Mutating a nanobody against MJ0769

A tyrosine in a short loop between two glutamate-bearing helices marked this site on MJ0769, an uncharacterized protein from Methanocaldococcus jannaschii. All structures and outcomes were computed rather than measured, with each mutation's effect inferred from a modelled interface.

Target: MIEIKISKIPRWDEINKIVKLREKDLVLLKLPKSVYEHPKMAYKLEYLKKKGIFIEVENAKRGRKRKVDDETVKKIHELIIEGYSVREIGNILGIGKSTVWDYAKDCIKELKLERFKKLVWEYREYLINKGKYSPSLQVLFLELEATVDYDLEKAKKILEDIIKHVKEF

Starting nanobody: QLQLVESGGGLVQAGGSLRLSCTASGRPSRMGWFRQGPGKEREFVALITYFSGNTYYADSVKGRFTISRDNAKNTLYLQMNSLKSEDTAVYYCAARQGFSGGGGYYDYWGKGTRVTVSS

This is the structural model for those sequences.
Amino acid sequence: MIEIKISKIPRWDEINKIVKLREKDLVLLKLPKSVYEHPKMAYKLEYLKKKGIFIEVENAKRGRKRKVDDETVKKIHELIIEGYSVREIGNILGIGKSTVWDYAKDCIKELKLERFKKLVWEYREYLINKGKYSPSLQVLFLELEATVDYDLEKAKKILEDIIKHVKEF
Amino acid sequence: QLQLVESGGGLVQAGGSLRLSCTASGRPSRMGWFRQGPGKEREFVALITYFSGNTYYADSVKGRFTISRDNAKNTLYLQMNSLKSEDTAVYYCAARQGFSGGGGYYDYWGKGTRVTVSS
């Protein structure tokens, strides 16, 4: 049995290397609970399991001890996606803002990206429902969707152009 | 411009109940309840999240207050049970509209409705 230990979310090229080893022997992948439960790891874990990789979740003792439970961390992440500030989240959940930041900082960019995508989706649905989703706007939304994962600032500018076009109609 | 009108405030005995309503003139993307007691700062009471529809409560009201929303009527409700003298405050409805800027602040506030809990 080949045993592999990871301490962070692997890149897809690293995932493919792990899967390739399965051709030679049974593979056991050991990872911290924090990596196992991370949203960015969910699809990668599903792919690894589908390819016959055994998963062992190690005790969180190897990482920094958590100040709050996993359910509260999920609430912090949801409220960031909903657009609340770190200070407001602290007030809503009854915890210190430094604690909120400690559990948000490592994925803050991904959470804000998820919020942006949700806002874009809601705005598109609004325009469709109001009969304002013209072919020219459809092209701009397609460009935005092609850009957002690679260049968020450019995607934000495309959204500004969409908003301007809607106001001009 | 989003307008918010609160109603349902009044005088009630301790242990009693009230239901607050807040009607929006448009379609808000975020709604919540805040309150300001005598000589105190405005504080969070309850909110309902836009995307997931989950509810959040201040610890002081948890288990006694229930927030809900009727999207067809653009109306936010706050059912207040087991009222205490500490709940005496002006209650404000707050909302945000559409793709208004970033941050976590509410852009629109109602004028408030007064709740007085007598002992």
């Amino acid at each position: 049995m080949i045993e592999i230990k990871i301490s962070k979310i692997p890149r897809w090229d690293e995932i493919n290397k792990i899967v390739k080893l399965r051709e030679k022997d049974l593979v056991l992948l050991k990872l911290p609970k924090s990596v196992y439960e991370h949203p960015k790891m969910a699809y990668k874990l599903e792919y690894l399991k589908k390819k016959g990789i055994f998963i062992e979740v190690e005790n969180a003792k190897r990482g920094r001890k958590r100040k709050v439970d996993d359910e509260t961390v999920k609430k912090i992440h949801e409220l960031i996606i909903e657009g609340y500030s770190v200070r407001e989240i602290g007030n809503i959940l009854g915890i210190g803002k430094s604690t909120v930041w400690d559990y948000a900082k490592d994925c803050i960019k991904e959470l804000k990206l998820e919020r942006f995508k949700k806002l874009v989706w809601e705005y598109r649905e609004y325009l469709i429902n109001k009969g304002k989703y013209s072919p020219s706007l459809q092209v701009l939304f397609l460009e935005l969707e092609a850009t957002v994962d690679y260049d968020l600032e450019k995607a934000k500018k495309i959204l500004e152009d969409i908003i301007k076009h809607v106001k001009e109609f | 411009q989003l307008q918010l009108v609160e109603s349902g405030g009044g005088l009630v005995q301790a242990g009693g109940s009230l239901r607050l309503s807040c009607t929006a003139s448009g379609r808000p993307s975020r709604m919540g309840w805040f309150r300001q007691g005598p000589g105190k700062e405005r504080e969070f009471v309850a909110l309902i999240t836009y995307f997931s529809g989950n509810t959040y409560y201040a610890d002081s009201v948890k288990g006694r207050f229930t927030i809900s929303r009727d999207n067809a009527k653009n109306t936010l409700y706050l059912q207040m049970n087991s009222l205490k003298s500490e709940d005496t405050a002006v209650y404000y409805c707050a909302a945000r509209q559409g793709f208004s800027g970033g941050g976590g602040y509410y852009d629109y506030w109602g004028k408030g409705t007064r709740v007085t809990v007598s002992s």

Numbering ran sequentially along each chain, not by an antibody scheme. In the starting model, the target's loop tyrosine, Tyr84, and nearby Ile92 lay against binder Leu47. Binder residues 49 to 56 covered target Glu78 and Glu82, while binder Phe99, in the third hypervariable loop (CDR3), reached target Leu119, Tyr123 and Leu159. Each design was built from and compared with the best so far, called the reference.

1. The first design changed binder tyrosine 50 to tryptophan, glycine 101 to aspartate and tyrosine 105 to glycine. Tyr50 had rested against and hydrogen-bonded target Glu122, with a backbone bond to Glu82. Gly101 had no steady partner, and Tyr105 grazed target Arg87 and Glu88. The predicted effect was slightly positive, and this became the reference. Trp50 kept the hydrogen bonds, Asp101 formed a salt bridge with target Lys156, and the Gly105 backbone bonded to target Glu88. The new polar contacts may have helped, though no single mutation could be credited.

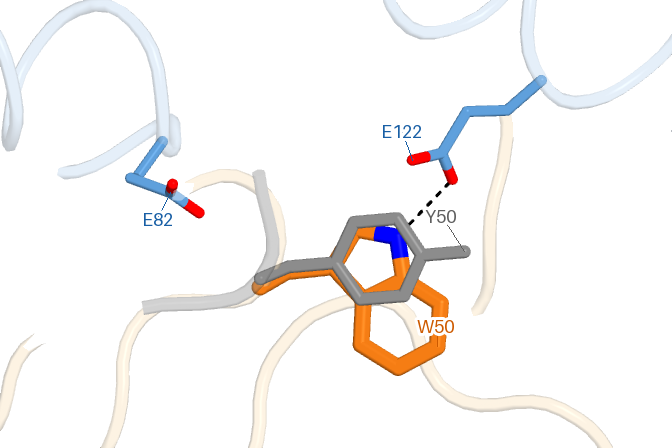
Tyrosine 50 to tryptophan beside target Glu82 and Glu122, with the old side chain gray, the new one orange and target residues blue. These views use one predicted model apiece and draw its polar contacts as dashes; the text counts only contacts that most of the models share.

2. Threonine 49 to serine, tryptophan 50 to serine and phenylalanine 99 to arginine came next. On the target, Thr49 had touched Glu82, Trp50 had bonded to Glu82 and Glu122, and Phe99 had nestled among Leu119, Tyr123, Leu159 and Ile163. The calculation strongly disfavored the design. The nanobody could no longer be placed reliably. Putting a charge on a hydrophobic patch was one plausible cause, alongside the shrinking of two interface side chains.

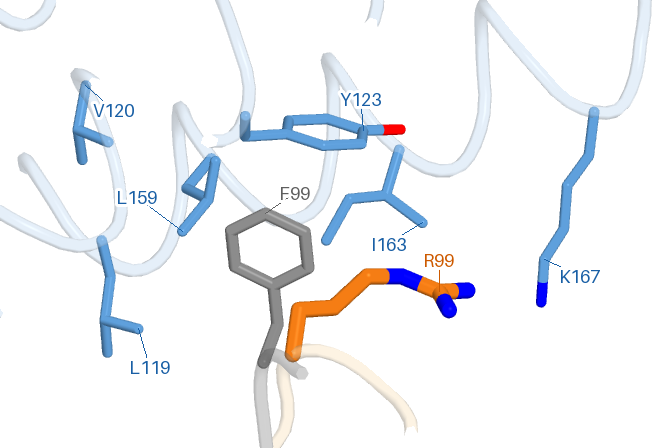
Phenylalanine 99 to arginine, with target Leu119, Tyr123, Leu159 and Ile163.

3. Arginine 30 to glutamate was paired with leucine 47 to phenylalanine. Arg30 had leaned on target Tyr84, bonded to the Gly83 backbone and formed a salt bridge with Glu88, while Leu47 lay against target Tyr84 and Ile92. The predicted effect was strongly negative, and no trustworthy arrangement emerged. Glutamate may have been repelled by the acidic surface, or the ring may have been too large for the leucine's place.

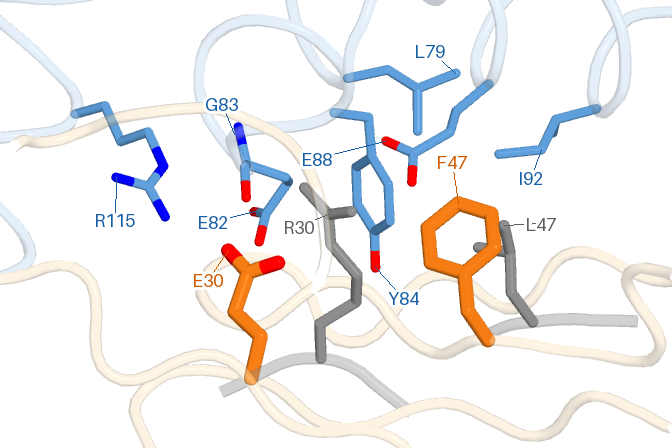
Arginine 30 to glutamate and leucine 47 to phenylalanine, with target Glu82, Tyr84, Glu88 and Ile92.

4. Arginine 30 to proline replaced the same partner of the target loop, and asparagine 54 to serine altered a residue that touched and hydrogen-bonded target Glu78. The calculation favored the pair, and both were carried forward. Ser54 kept the hydrogen bond, whereas Pro30 only brushed target Glu82 and Tyr84. Binder Arg96 now bonded to the target's Gly83 backbone, binder Tyr106 settled on Tyr84, and the binder's Gly98 backbone bonded to target Arg115. Removing Arg30 may have let CDR3 close in, although neither mutation was tested alone.

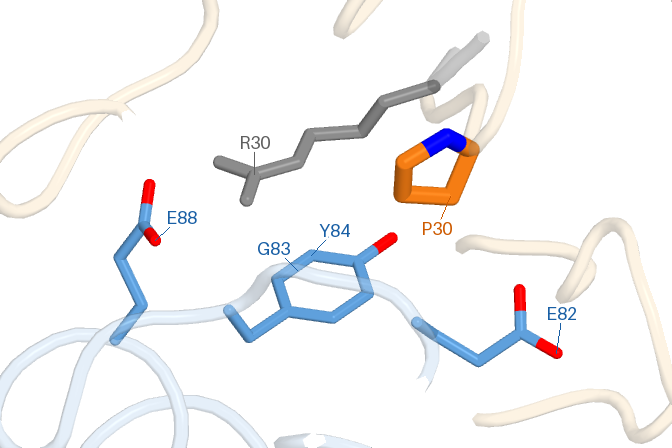
Arginine 30 to proline near target Glu82, Gly83, Tyr84 and Glu88.

5. Serine 52 to glutamate changed a residue that hydrogen-bonded target Glu78 and, through its backbone, Glu82. The predicted effect was about neutral, and the reference stood. Glu52 merely lay against Glu78, but binder Thr49 picked up a bond to that residue and binder Phe51 reached target Ile81, perhaps compensating.

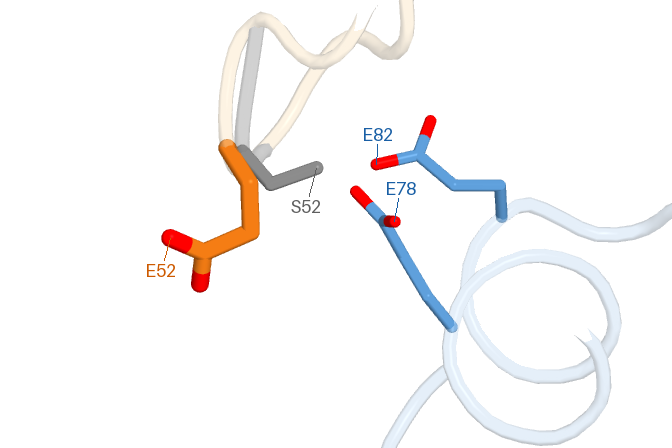
Serine 52 to glutamate beside target Glu78 and Glu82.

6. Glycine 105 to serine added a side chain where the binder skimmed target Glu88. The calculation was essentially indifferent, so glycine stayed. Serine made the same marginal contact, suggesting that this position contributed little directly.

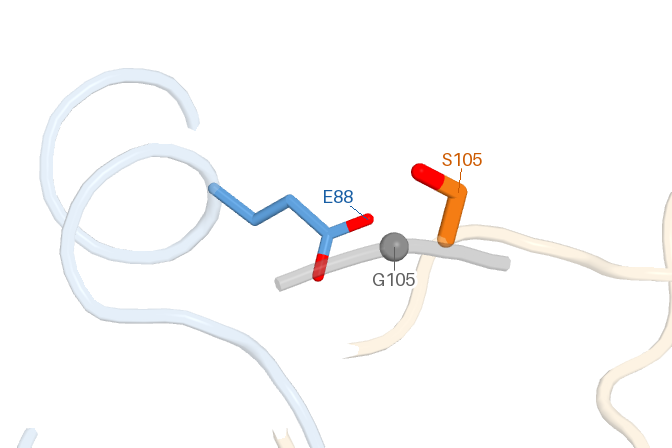
Glycine 105 to serine near target Glu88.

7. Tyrosine 106 to arginine replaced a ring that rested on and hydrogen-bonded target Tyr84. This was disfavored by the calculation. Arg106 found no lasting partner, binder Gly98 lost its bond to target Arg115, and binder Phe99 slipped off target Leu159. The tyrosine pairing probably helped seat the rest of CDR3.

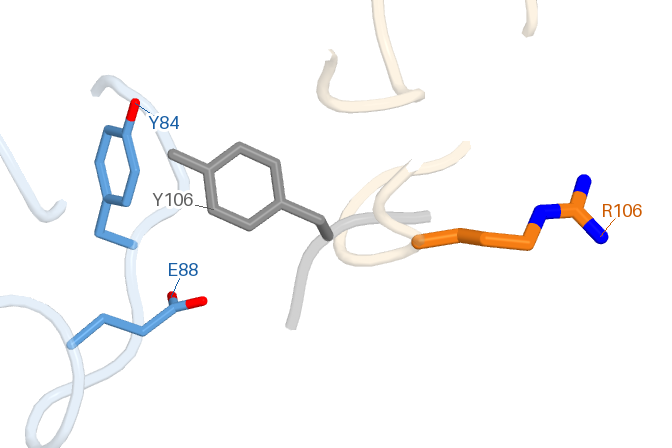
Tyrosine 106 to arginine, with target Tyr84 and Glu88.

8. Glycine 98 to leucine was made where the binder's backbone bonded to target Arg115. The predicted effect was positive, making this the reference. Leu98 preserved that bond and packed against target Leu119. New hydrogen bonds joined binder Ser52 to target Glu82, and the backbones of binder Ser100 and Gly102 to target Arg115 and Ser85, respectively. Leucine probably buried more hydrophobic surface while restraining a flexible loop.

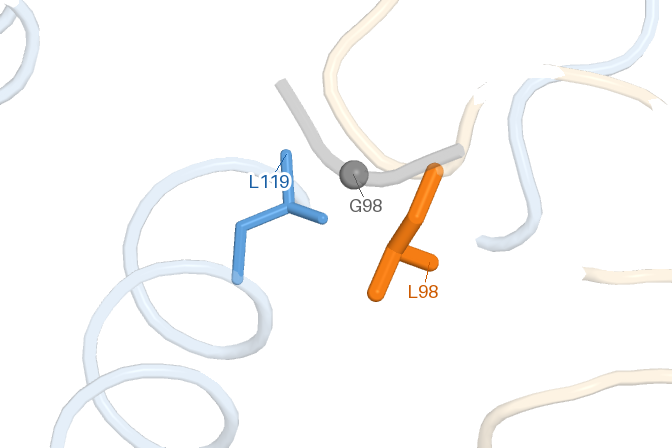
Glycine 98 to leucine beside target Leu119.

9. This design combined arginine 27 to isoleucine, leucine 47 to valine and serine 54 to tyrosine. On the target, Arg27 had grazed Tyr123 and Tyr126, Leu47 had spanned Tyr84 and Ile92, and Ser54 had bonded to Glu78. The calculation disfavored it. Val47 fell short of Ile92, Tyr54 touched Glu78 without bonding, and binder Ser52 lost its side-chain bonds to target Glu78 and Glu82. Any of these losses could have mattered.

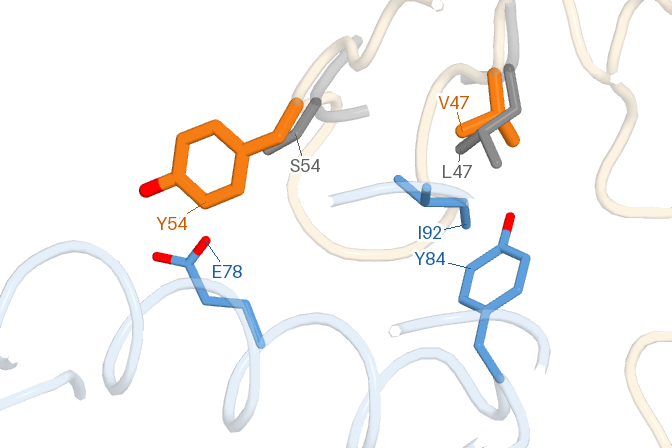
Leucine 47 to valine and serine 54 to tyrosine, with target Glu78, Tyr84 and Ile92.

10. Threonine 49 to aspartate and serine 52 to glutamate accompanied phenylalanine 99 to arginine. Thr49 had touched target Glu82, Ser52 had bonded to Glu78 and Glu82, and Phe99 had covered the target's Leu119 patch. The predicted effect was strongly negative, leaving the binding geometry uncertain. Glu52 alone had been tolerated earlier, so suspicion fell on a further acid facing the glutamates, on Arg99, or on both.

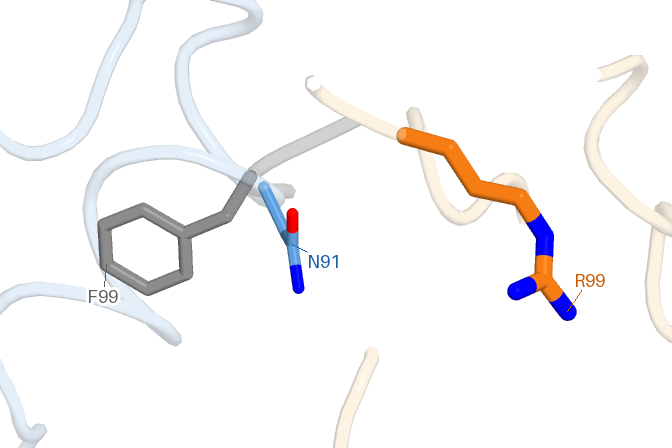
Phenylalanine 99 to arginine with target Asn91, the old binder superimposed on the new pose.

11. Serine 54 to phenylalanine and phenylalanine 99 to arginine altered, respectively, a hydrogen-bond partner of target Glu78 and the ring on target Leu119, Tyr123 and Leu159. The pair was disfavored by the calculation. Arg99 made a backbone bond to target Arg115 but gave up the hydrophobic packing, and Phe54 lay on Glu78 with no hydroxyl to offer. Both losses plausibly contributed.

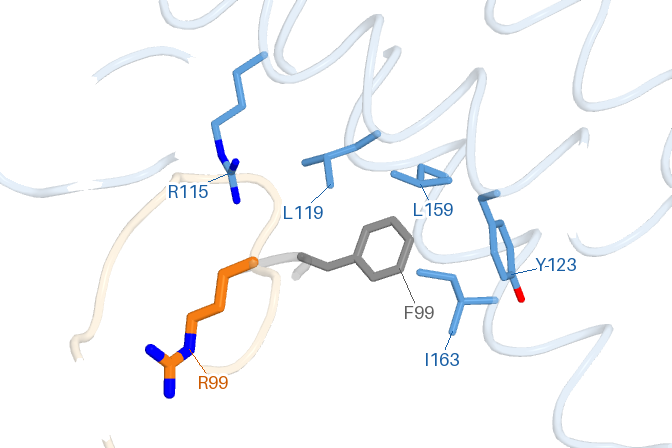
Phenylalanine 99 to arginine, with target Arg115, Leu119, Tyr123 and Leu159.

12. Leucine 98 to aspartate came with glycine 102 to threonine. Leu98 had engaged target Arg115 and Leu119, and Gly102 had paired backbone to backbone with target Ser85. The predicted effect was negative. Asp98 still touched Leu119, but Thr102 had no steady contact, and binder residues 98 and 100 lost their backbone bonds to Arg115. A carboxylate probably suited the hydrophobic surface poorly, though threonine may have shared the blame.

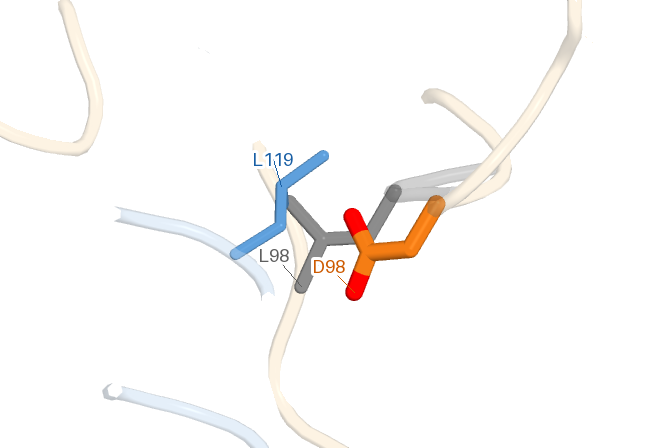
Leucine 98 to aspartate beside target Leu119.

13. Arginine 27 to histidine was joined by tryptophan 50 to asparagine. Arg27 had brushed target Tyr123 and Tyr126, and Trp50 held a backbone bond to target Glu82. The calculation strongly disfavored this design. Asn50 kept that bond and added one to target Glu122, while His27 settled on Tyr126. Elsewhere, binder Ser52 and Leu98 lost bonds to target Glu82 and Arg115, respectively. These mixed changes did not explain so large a drop.

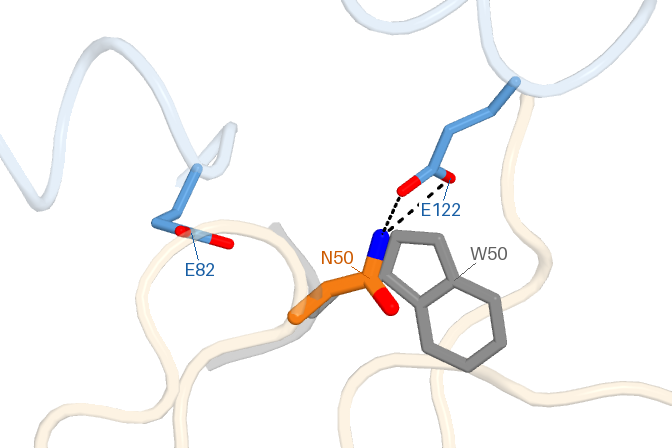
Tryptophan 50 to asparagine near target Glu82 and Glu122.

14. Leucine 47 to phenylalanine, arginine 96 to isoleucine and phenylalanine 99 to arginine were made together. Leu47 and Phe99 had occupied their hydrophobic patches, while Arg96 had lain on target Tyr84, bonded to the Gly83 backbone and formed a salt bridge with Glu88. A strongly negative predicted effect followed, with no dependable model of the complex. Disturbing several anchors at once was the likely cause.

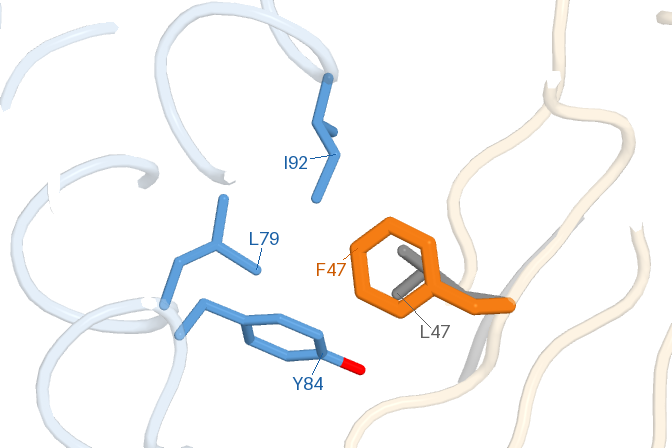
Leucine 47 to phenylalanine with target Leu79, Tyr84 and Ile92, the old binder superimposed on the new pose.

15. Serine 54 to lysine changed a partner of target Glu78, and leucine 98 to valine a partner of target Arg115 and Leu119. The calculation disfavored the combination. Lys54 formed a salt bridge with Glu78, but binder Ser52 and Tyr56 lost their bonds to it, and Val98 scarcely reached the target. The shorter, branched valine may have seated CDR3 less well, though it was not tested separately.

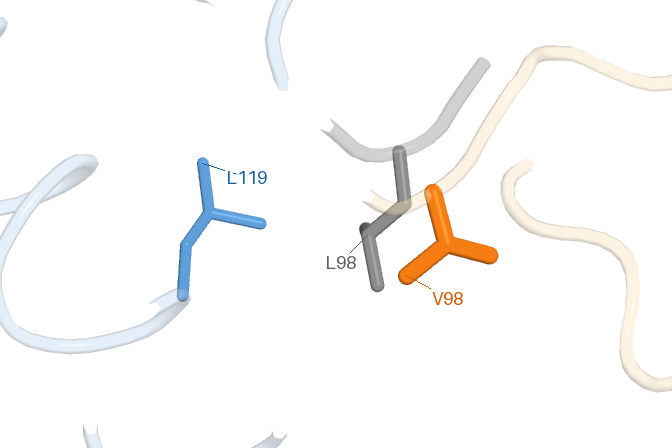
Leucine 98 to valine beside target Leu119.

16. Glycine 102 to serine altered the residue bonded to the backbone of target Ser85. The predicted effect was negligible, and the reference was retained. That bond disappeared, but binder Asp101 gained salt bridges with target Arg115 and Lys156, possibly an even trade.

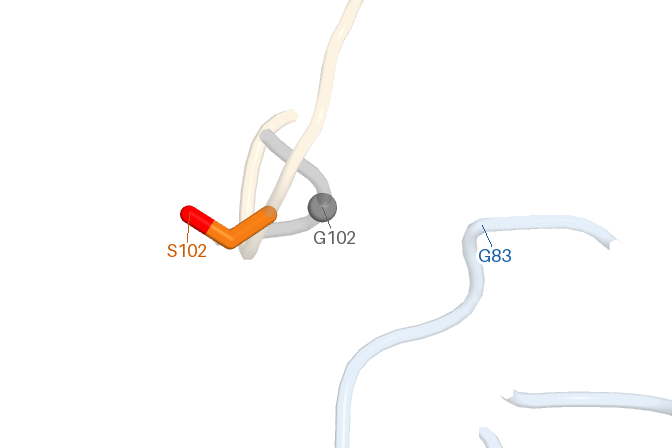
Glycine 102 to serine near target Gly83.

17. Serine 54 to arginine replaced the hydroxyl bonded to target Glu78. The calculation showed no real preference, so serine remained. Arg54 formed a salt bridge with Glu78 but also approached the like-charged target Lys74, and attraction and repulsion may have cancelled.

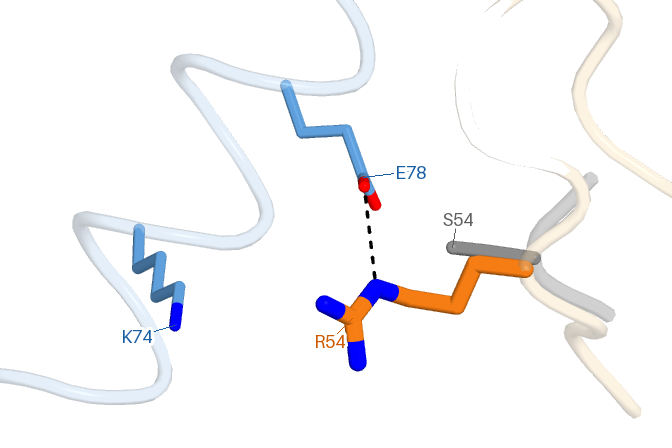
Serine 54 to arginine, with target Lys74 and Glu78.

18. Phenylalanine 99 to tryptophan and glycine 102 to tyrosine enlarged the residues at the target's Leu119 patch and Ser85 backbone. The predicted effect was about neutral, and neither was kept. Trp99 covered the same patch. Tyr102 bonded to the backbone of target Ile80 and spread over Gly83, Tyr84, Lys112 and Arg115, while binder Ser100 lost its bond to Arg115. The extra packing may only have offset the lost backbone bonds.

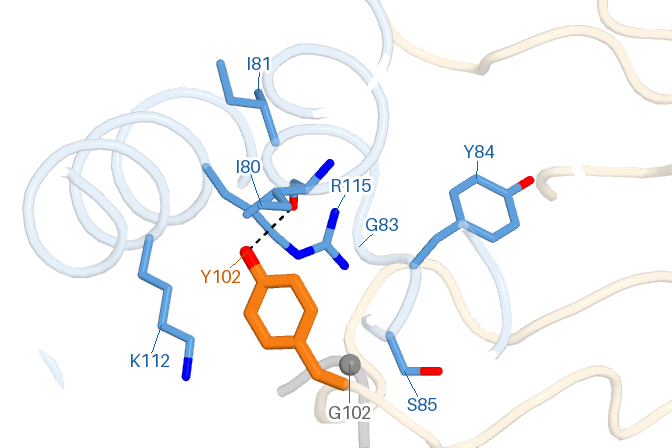
Glycine 102 to tyrosine among target Ile80, Gly83, Tyr84, Lys112 and Arg115.

The best overall was design 8, which the calculation strongly favored over the start. It carried arginine 30 to proline, tyrosine 50 to tryptophan, asparagine 54 to serine, glycine 98 to leucine, glycine 101 to aspartate and tyrosine 105 to glycine.

Final nanobody: QLQLVESGGGLVQAGGSLRLSCTASGRPSPMGWFRQGPGKEREFVALITWFSGSTYYADSVKGRFTISRDNAKNTLYLQMNSLKSEDTAVYYCAARQLFSDGGGGYDYWGKGTRVTVSS

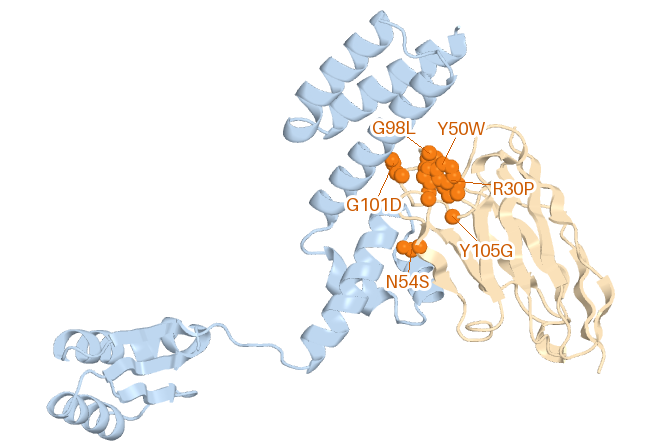
The whole final complex, with the target pale blue, the binder pale orange and side chains that differ from the start as orange spheres.

For this target, the predictions favored hydrophobic cover on two patches: binder Leu98 and an aromatic residue at 99 around target Leu119, and binder Leu47, supported by Phe44 and Tyr56, around target Ile92. They favored flanking target Tyr84 with binder Tyr106 and Arg96, the latter also pairing with target Glu88. Target Glu78 and Glu82 were met by hydroxyl and backbone groups from binder residues 49 to 56. The clearest evidence was for binder Leu98 and Tyr106, each probed by a single mutation, whereas Pro30 and Trp50 were supported only in combinations. Binder positions 52, 54, 102 and 105 each tolerated a substitution without gain.

The predictions argued against arginine at binder position 106 and, less directly because other mutations came along, against arginine at 99, aspartate or valine at 98, isoleucine at 96, phenylalanine or valine at 47, aromatics at 54, small polar residues at 50, and acids at 30 or 49.